A binder for this site on a bacterial GIY-YIG domain-containing protein must cover a chemically mixed surface: helices rich in charged side chains, strands bearing aromatic and aliphatic ones, and largely polar loops. Burying that surface strips water from its polar groups, at a cost that new contacts must repay. All structures and binding outcomes here are computed, and none comes from an assay.

Target sequence: MHYVYLLKSEKDGLLYIGYTNDLKRRFAEHNSGLSKATKPRAPFQLVYYEAYKSRADALFREKNLKRYSRSYQELKKRVKGSI

Starting binder, a helical miniprotein of 94 residues: GIEDLVEFMEDFKSNLDDDDFEALDVLSEIINLILNYKVYSGNPEIPAKRFSELVEDAKEIYEDSGDEKLKKILDELEEYSKFLEKEVEERKKQ

This is the structural model for those sequences.
């Protein structure tokens, strides 16, 4: 399965949109400070994810969330209680 | 503009190995900072020091990639990081 996921940083309250084929591992790595790039923002809460059978569909969804603010704003409405 | 840089970096990321975490994470965090501060948030300023550190890390990781378009984009991001540092310095003078 291929995942598009949304983390919330406990340090800055801002979001992180990512893609992975191994969500459990990647989330644990971000939270334990194993990612140099995201370590300053750790710890994170996993607030939302989507699973796709197709890698291409997952990547397309990630790109649309990041390119089109409307897609992002609609997702924020759906997960308002989690963010 | 900056949106074009984000789109190019996302397209480049999609061609990387899913397990190349260091490379993926540095580009992903640069994109997420840009989006959080310039697109999604009303907060007008990207943290200049952190942005500069990420761009420097990206240039080191991708120095040997051979992708001329990525090198050009990273050079543009480096120029932007210098602009952000100058803005922070100007705010201190107010």

Each step changes the parent, the best design so far. In step 1, the binder with p.Glu29Asn is predicted to bind far less avidly than the parent. Glu29, in the binder's second helix, rests against target Ala37 and Thr38 and forms a salt bridge with Arg41. The variant cannot be placed reliably on the target, plausibly because asparagine lacks both the charge and the reach for that bridge.

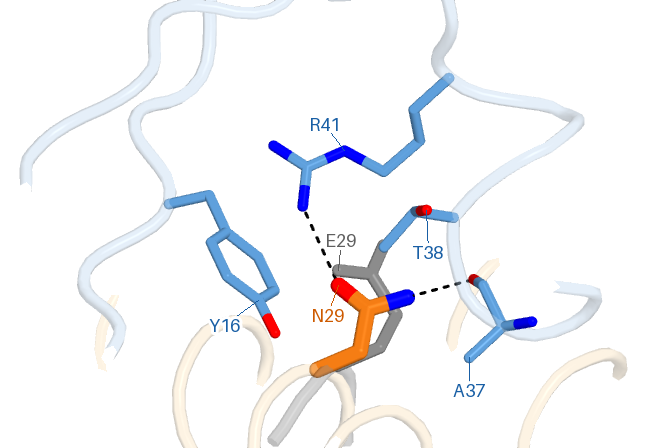
The p.Glu29Asn change, with the old side chain gray, the new one orange, and target Tyr16, Ala37, Thr38 and Arg41 blue. Here and below, any dashes link polar atoms that lie close in one sampled model; the description keeps to bonds found in a majority of the models.

In step 2, p.Asp25Tyr merits attention because it greatly impairs modelled binding. Asp25, also in the second helix, pairs with target Arg26 and hydrogen-bonds to Ser35. No dependable complex emerges with tyrosine, suggesting that a bulky neutral ring cannot replace this compact carboxylate.

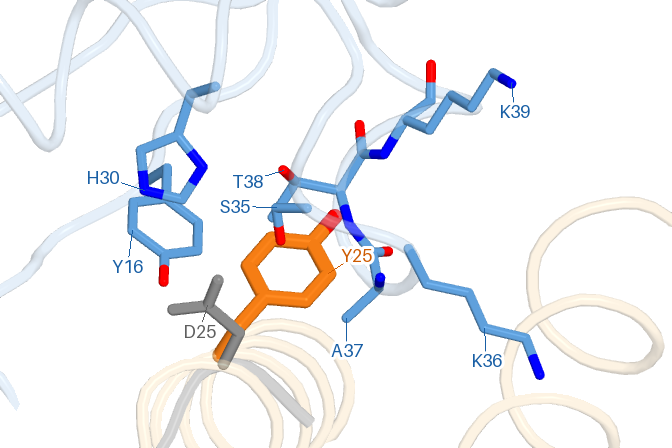
The p.Asp25Tyr variant laid onto the parent's pose, near target His30, Ser35 and Thr38.

For the p.Glu7Gln/p.Phe21Arg/p.Glu29Asp variant of step 3, predicted binding deteriorates sharply. In the parent, first-helix Glu7 pairs with target Lys63 and Arg67, second-helix Phe21 lies against target Arg25, Arg26 and Glu29, and the binder's own Glu29 reaches target Arg41. The variant's placement is uncertain. Lost charge, repulsion between arginines and a shortened acid could each contribute.

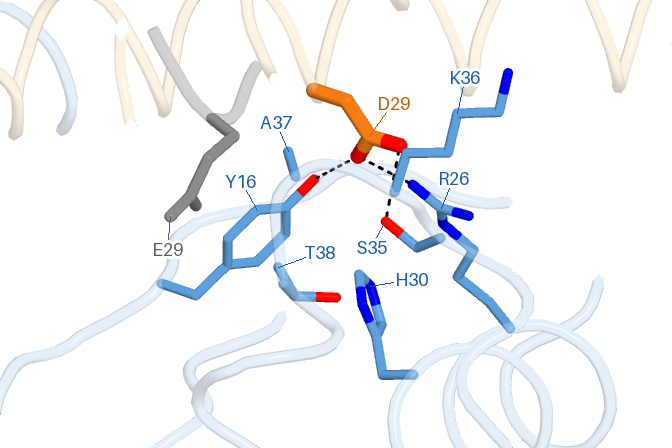
The p.Glu29Asp change beside target Tyr16, Ala37 and Thr38.

In step 4, p.Asp25Glu pushes computed binding far downward. Glutamate keeps the charge that aspartate offers target Arg26 and Ser35, yet the binder finds no settled orientation. The position therefore appears sensitive to even one added methylene.

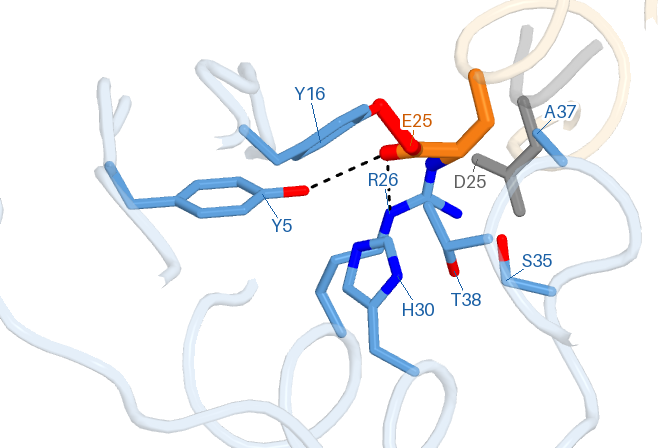
The p.Asp25Glu change among target Arg26, His30 and Ser35.

In step 5, the binder with p.Glu29Arg/p.Leu35Met/p.Tyr37Phe is expected to bind far less avidly than the parent. In the second helix, Leu35 originally touches target Lys66, and Tyr37 touches target Leu14. The new contacts cannot be assigned. Charge reversal opposite target Arg41 is the likeliest cause, although it is not tested alone.

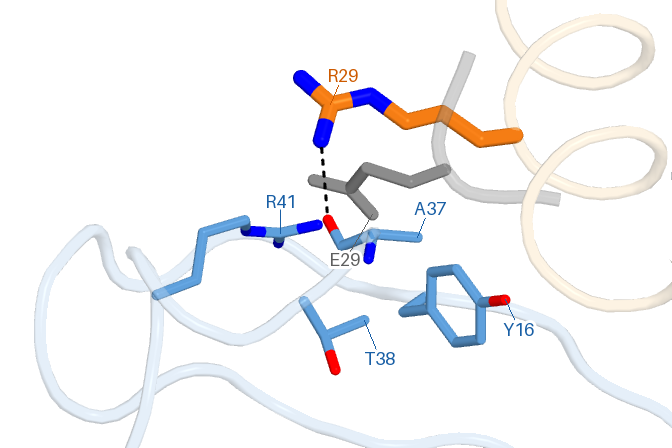
The p.Glu29Arg change with target Ala37, Thr38 and Arg41.

In step 6, p.Asp18Ala/p.Asp25Asn/p.Tyr40His is of interest because it severely impairs predicted binding. In the binder's loop, Ala18 gives up aspartate's salt bridge to target Arg55, hydrogen bond to Tyr19 and contact with Asn21. Asn25 still bonds to target Ser35 but loses the bridge to Arg26. Second-helix His40 stays against target Tyr72 while losing Ile17 and the Leu65 backbone. The cost of each loss cannot be separated.

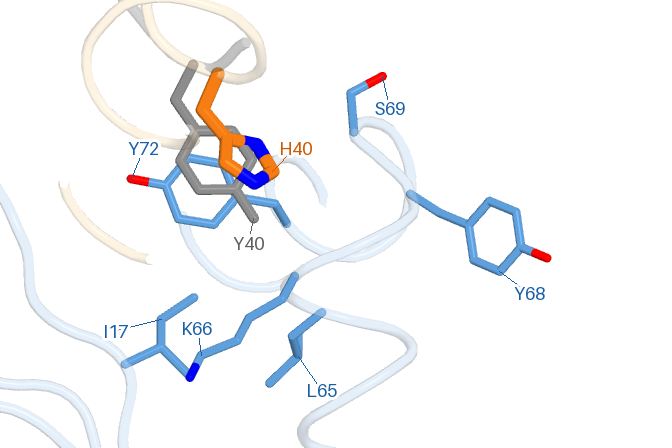
The p.Tyr40His change near target Ile17, Leu65 and Tyr72.

For the p.Ser14Glu/p.Asp19Glu/p.Asp57Leu variant of step 7, predicted binding improves. First-helix Glu14 keeps serine's contacts with target Arg55 and Leu59 and adds a salt bridge to Lys63. Loop residue 19 merely shifts from grazing target Asn21 to grazing Arg25. Third-helix Leu57 trades a salt bridge with target Lys36 for packing against Lys36 and Ala37. Elsewhere, binder Glu22 gains a hydrogen bond to the target Lys36 backbone, while binder Glu7 loses its bridge to Lys63. Added charge pairing and nonpolar burial may both help, and all three changes pass into the new parent.

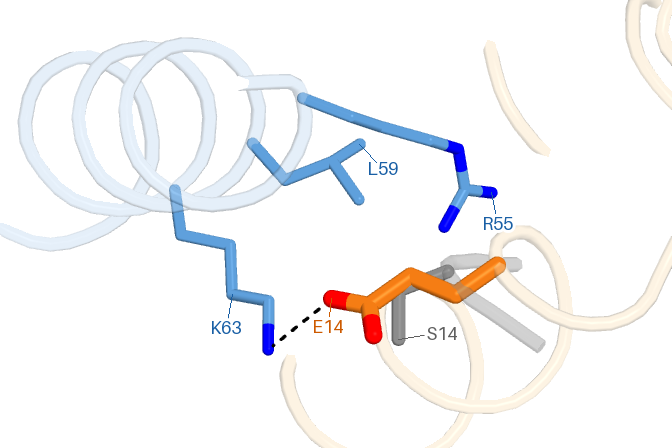
The p.Ser14Glu change with target Arg55, Leu59 and Lys63.

In step 8, p.Phe21Tyr/p.Asn32Val/p.Tyr40Asn moves modelled binding downward. Tyr21 gains a hydrogen bond to target Arg25 but leaves Leu34, and Asn40 only brushes target Leu14, where this parent's Tyr40 rests. Second-helix Val32 lies against target Tyr16 and Ile17 but cannot reproduce asparagine's hydrogen bond to the Ile17 backbone. An unsatisfied strand edge may explain part of the decline.

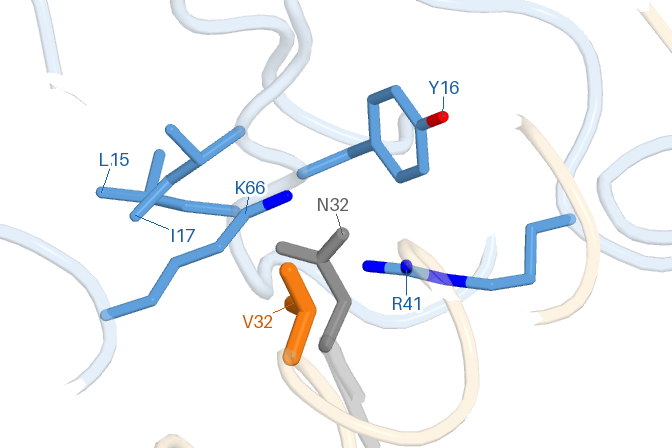
The p.Asn32Val change beside target Leu15, Tyr16 and Ile17.

In step 9, the binder with p.Glu10Phe is predicted to bind less avidly than the parent. First-helix Glu10 bridges to target Lys66, despite lying near the like charge of target Glu62. Phenylalanine lies along target Lys63 and Lys66 without balancing either charge, and binder Ile31 loses contact with Lys66. The lost bridge seems to outweigh any relief from repulsion.

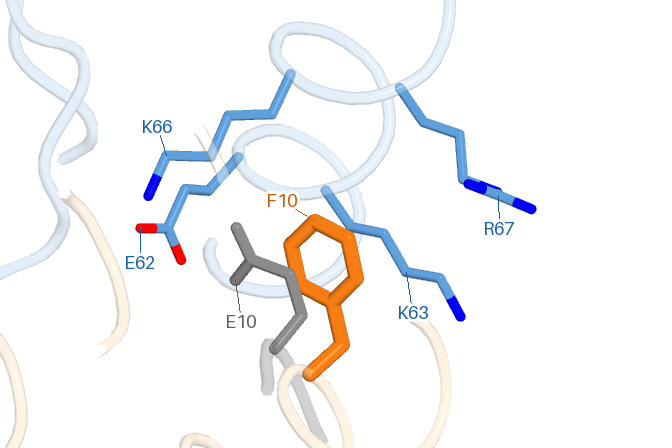
The p.Glu10Phe change among target Glu62, Lys63, Lys66 and Arg67.

In step 10, p.Glu3Phe/p.Glu22Arg/p.Glu29Val deserves note because it greatly impairs computed binding. First-helix Glu3 has no stable partner in the parent, whereas second-helix Glu22 and Glu29 engage target Lys36 and Arg41, respectively. The variant gives no trustworthy arrangement, consistent with removing acids from a face that meets basic residues.

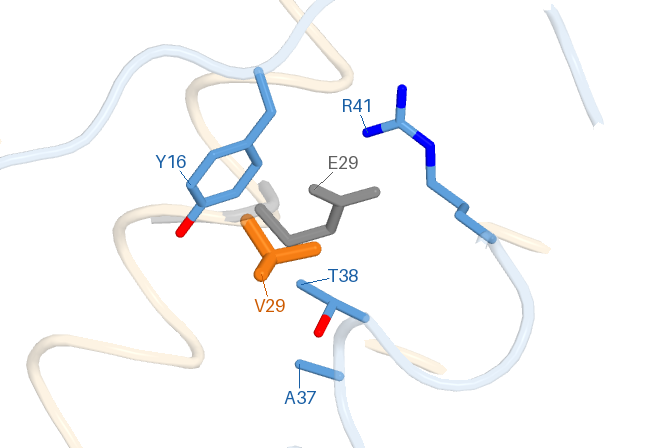
The p.Glu29Val change near target Tyr16, Ala37 and Arg41.

For the p.Glu19Trp/p.Tyr40Met/p.Arg50Trp variant of step 11, predicted binding deteriorates steeply. In the parent, Glu19 grazes target Arg25, Tyr40 covers target Leu14, and third-helix Arg50 hydrogen-bonds to the target Ala37 backbone while touching Pro40. With the variant's position unresolved, no single change can be blamed.

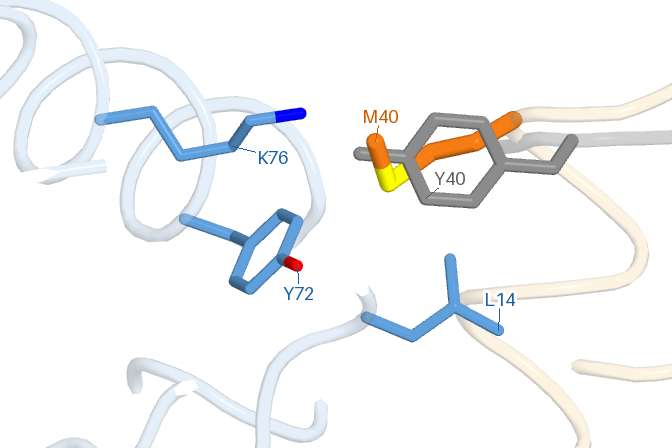
The p.Tyr40Met change, with the variant laid onto the parent's pose, near target Leu14, Tyr72 and Lys76.

In step 12, p.Pro47Lys pushes expected binding downward. Neither residue at this third-helix position makes lasting contact with the target, so local contacts do not explain the result. The effect may be indirect, as binder Glu10 loses its bridge to target Lys66 and binder Asn36 its packing against target Leu14.

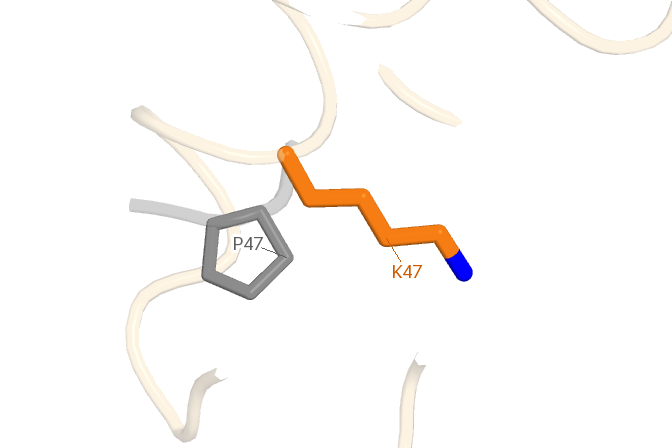
The p.Pro47Lys change, with no target residue close enough to be drawn.

In step 13, the binder with p.Arg50Trp alone is predicted to bind far less avidly than the parent. Tryptophan settles against target Asp12 and Arg41, giving up arginine's hydrogen bond to the Ala37 backbone and its contact with Pro40. The bridge from binder Glu10 to target Lys66 also disappears. A rigid ring apparently suits this target loop less well than a flexible polar chain.

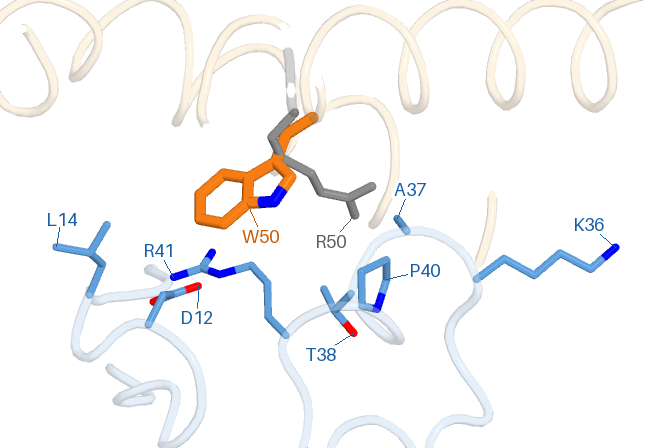
The p.Arg50Trp change with target Asp12, Ala37, Pro40 and Arg41.

In step 14, p.Asp25Asn/p.Ile31Leu/p.Arg50Lys warrants a look because it severely impairs modelled binding. The changes neutralize the partner of target Arg26, reshape a second-helix side chain against target Lys66, and remove the guanidinium near target Ala37. Each is conservative, but together they leave no reliable complex from which to apportion the loss.

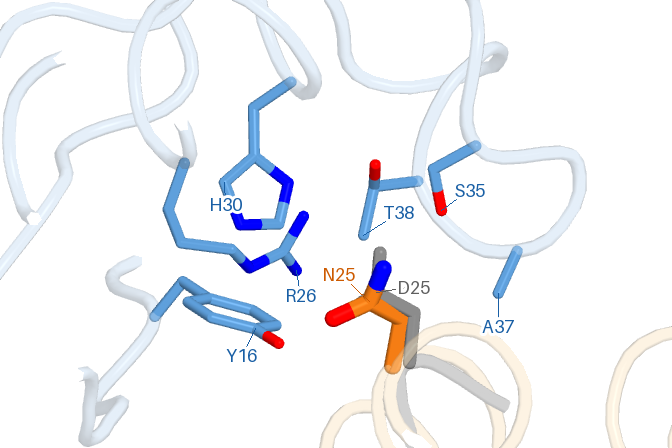
The p.Asp25Asn change, with the variant laid onto the parent's pose, near target Arg26, His30 and Ser35.

For the p.Arg50Ile variant of step 15, computed binding deteriorates greatly, and the docking geometry is indeterminate. Isoleucine's side chain cannot donate arginine's hydrogen bond to the target Ala37 backbone. As with tryptophan, this suggests that the position needs a long, flexible donor.

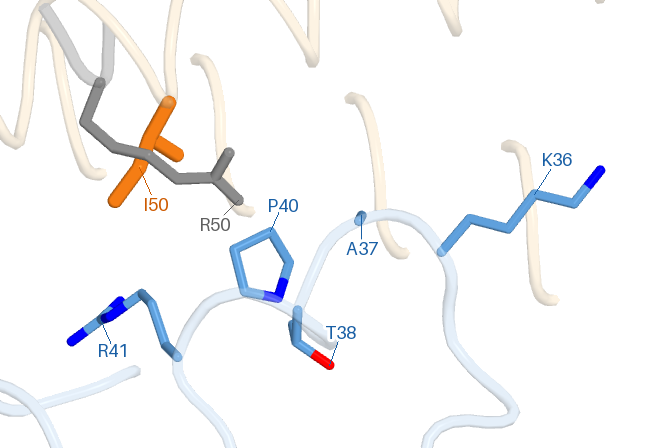
The p.Arg50Ile change beside target Ala37, Pro40 and Arg41.

In step 16, p.Ile31Glu pushes predicted binding upward. Glutamate keeps isoleucine's packing against target Lys66 and adds a salt bridge to it, which appears to outweigh the nearness of target Glu62. The first helix also gains contacts, with binder Glu3 meeting target Arg67 and binder Val6 meeting target Lys66. This variant becomes the parent.

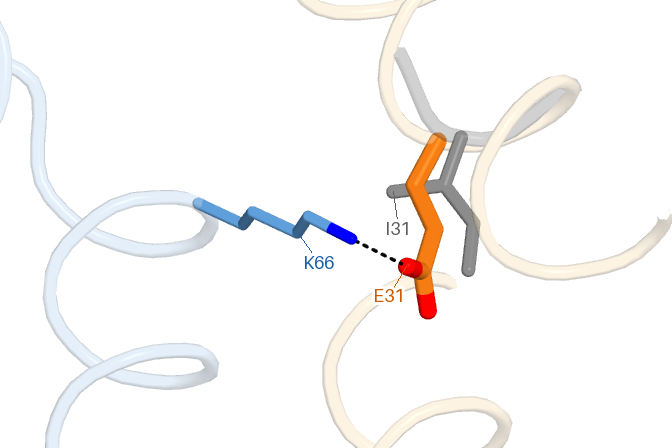
The p.Ile31Glu change next to target Lys66.

In step 17, the binder with p.Glu10Phe is expected to bind about as avidly as the new parent. Phenylalanine again forfeits the bridge to target Lys66, lying instead against target Glu62, Lys63 and Lys66. Binder Glu31 now also pairs with that lysine, which may explain the contrast with step 9. The change is not carried forward.

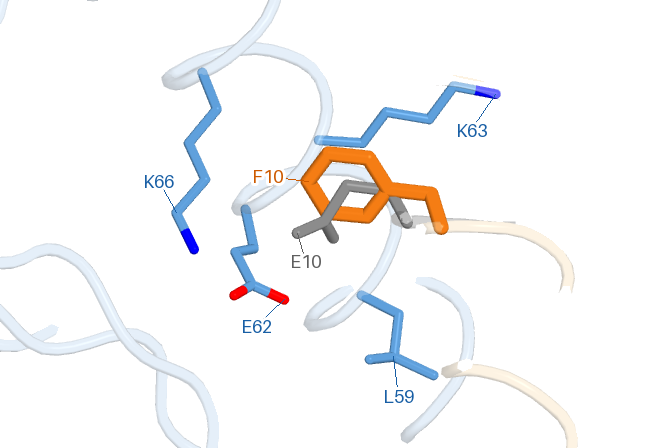
The p.Glu10Phe change among target Leu59, Glu62, Lys63 and Lys66.

In step 18, p.Glu31Tyr is notable because it greatly impairs predicted binding. Tyrosine still touches target Lys66 and hydrogen-bonds to the backbone of Lys66 and Arg67, but the salt bridge goes, as do the contacts of binder Glu3 and Val6. The new hydrogen bonds apparently do not compensate, and the ring may crowd the first helix.

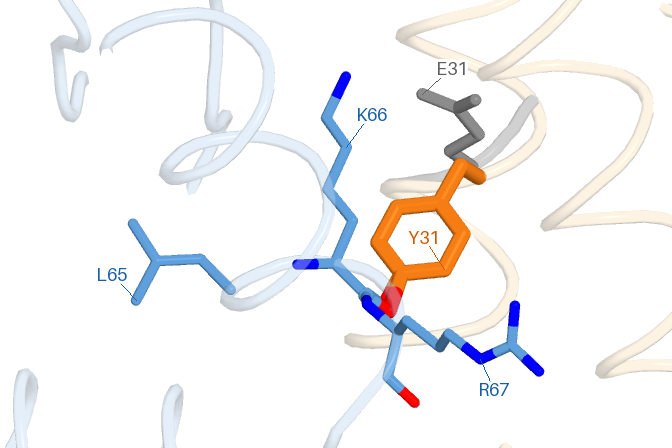
The p.Glu31Tyr change with target Leu65, Lys66 and Arg67.

The best design is that of step 16, carrying p.Ser14Glu/p.Asp19Glu/p.Ile31Glu/p.Asp57Leu. It is predicted to bind far better than the starting binder, through a confidently modelled interface. In this complex, binder Glu19 bridges to target Arg25, while binder Glu14 retains only its backbone hydrogen bond to target Arg55.

Final sequence: GIEDLVEFMEDFKENLDDEDFEALDVLSEIENLILNYKVYSGNPEIPAKRFSELVELAKEIYEDSGDEKLKKILDELEEYSKFLEKEVEERKKQ

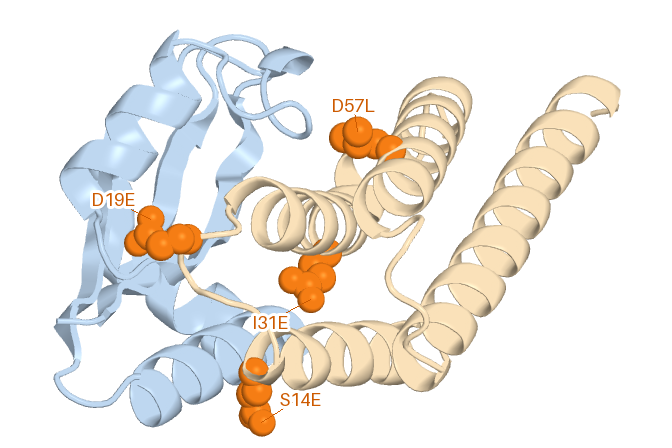
The whole final complex, with the target pale blue, the binder pale orange, and side chains that differ from the start as orange spheres.

The predictions favor a binder that meets this target's lysines and arginines with acids of suitable length. The best-supported positions are in the second helix: a short aspartate at 25 for target Arg26 and Ser35, glutamate at 29 for target Arg41, and glutamate at 31 for target Lys66. Binder Glu10 seems dispensable once Glu31 is present. Arginine is favored at binder position 50, although it shows no steady contact in the final complex.

Evidence from combined changes more tentatively favors binder Asp18 opposite target Arg55, binder Asn32 at the target Ile17 backbone, and binder Glu14, Glu19 and Leu57 as a set. The models disfavor lengthening the binder's residue 25, removing the acid at 29, and placing tyrosine at 31, lysine at 47 or a hydrophobic side chain at 50.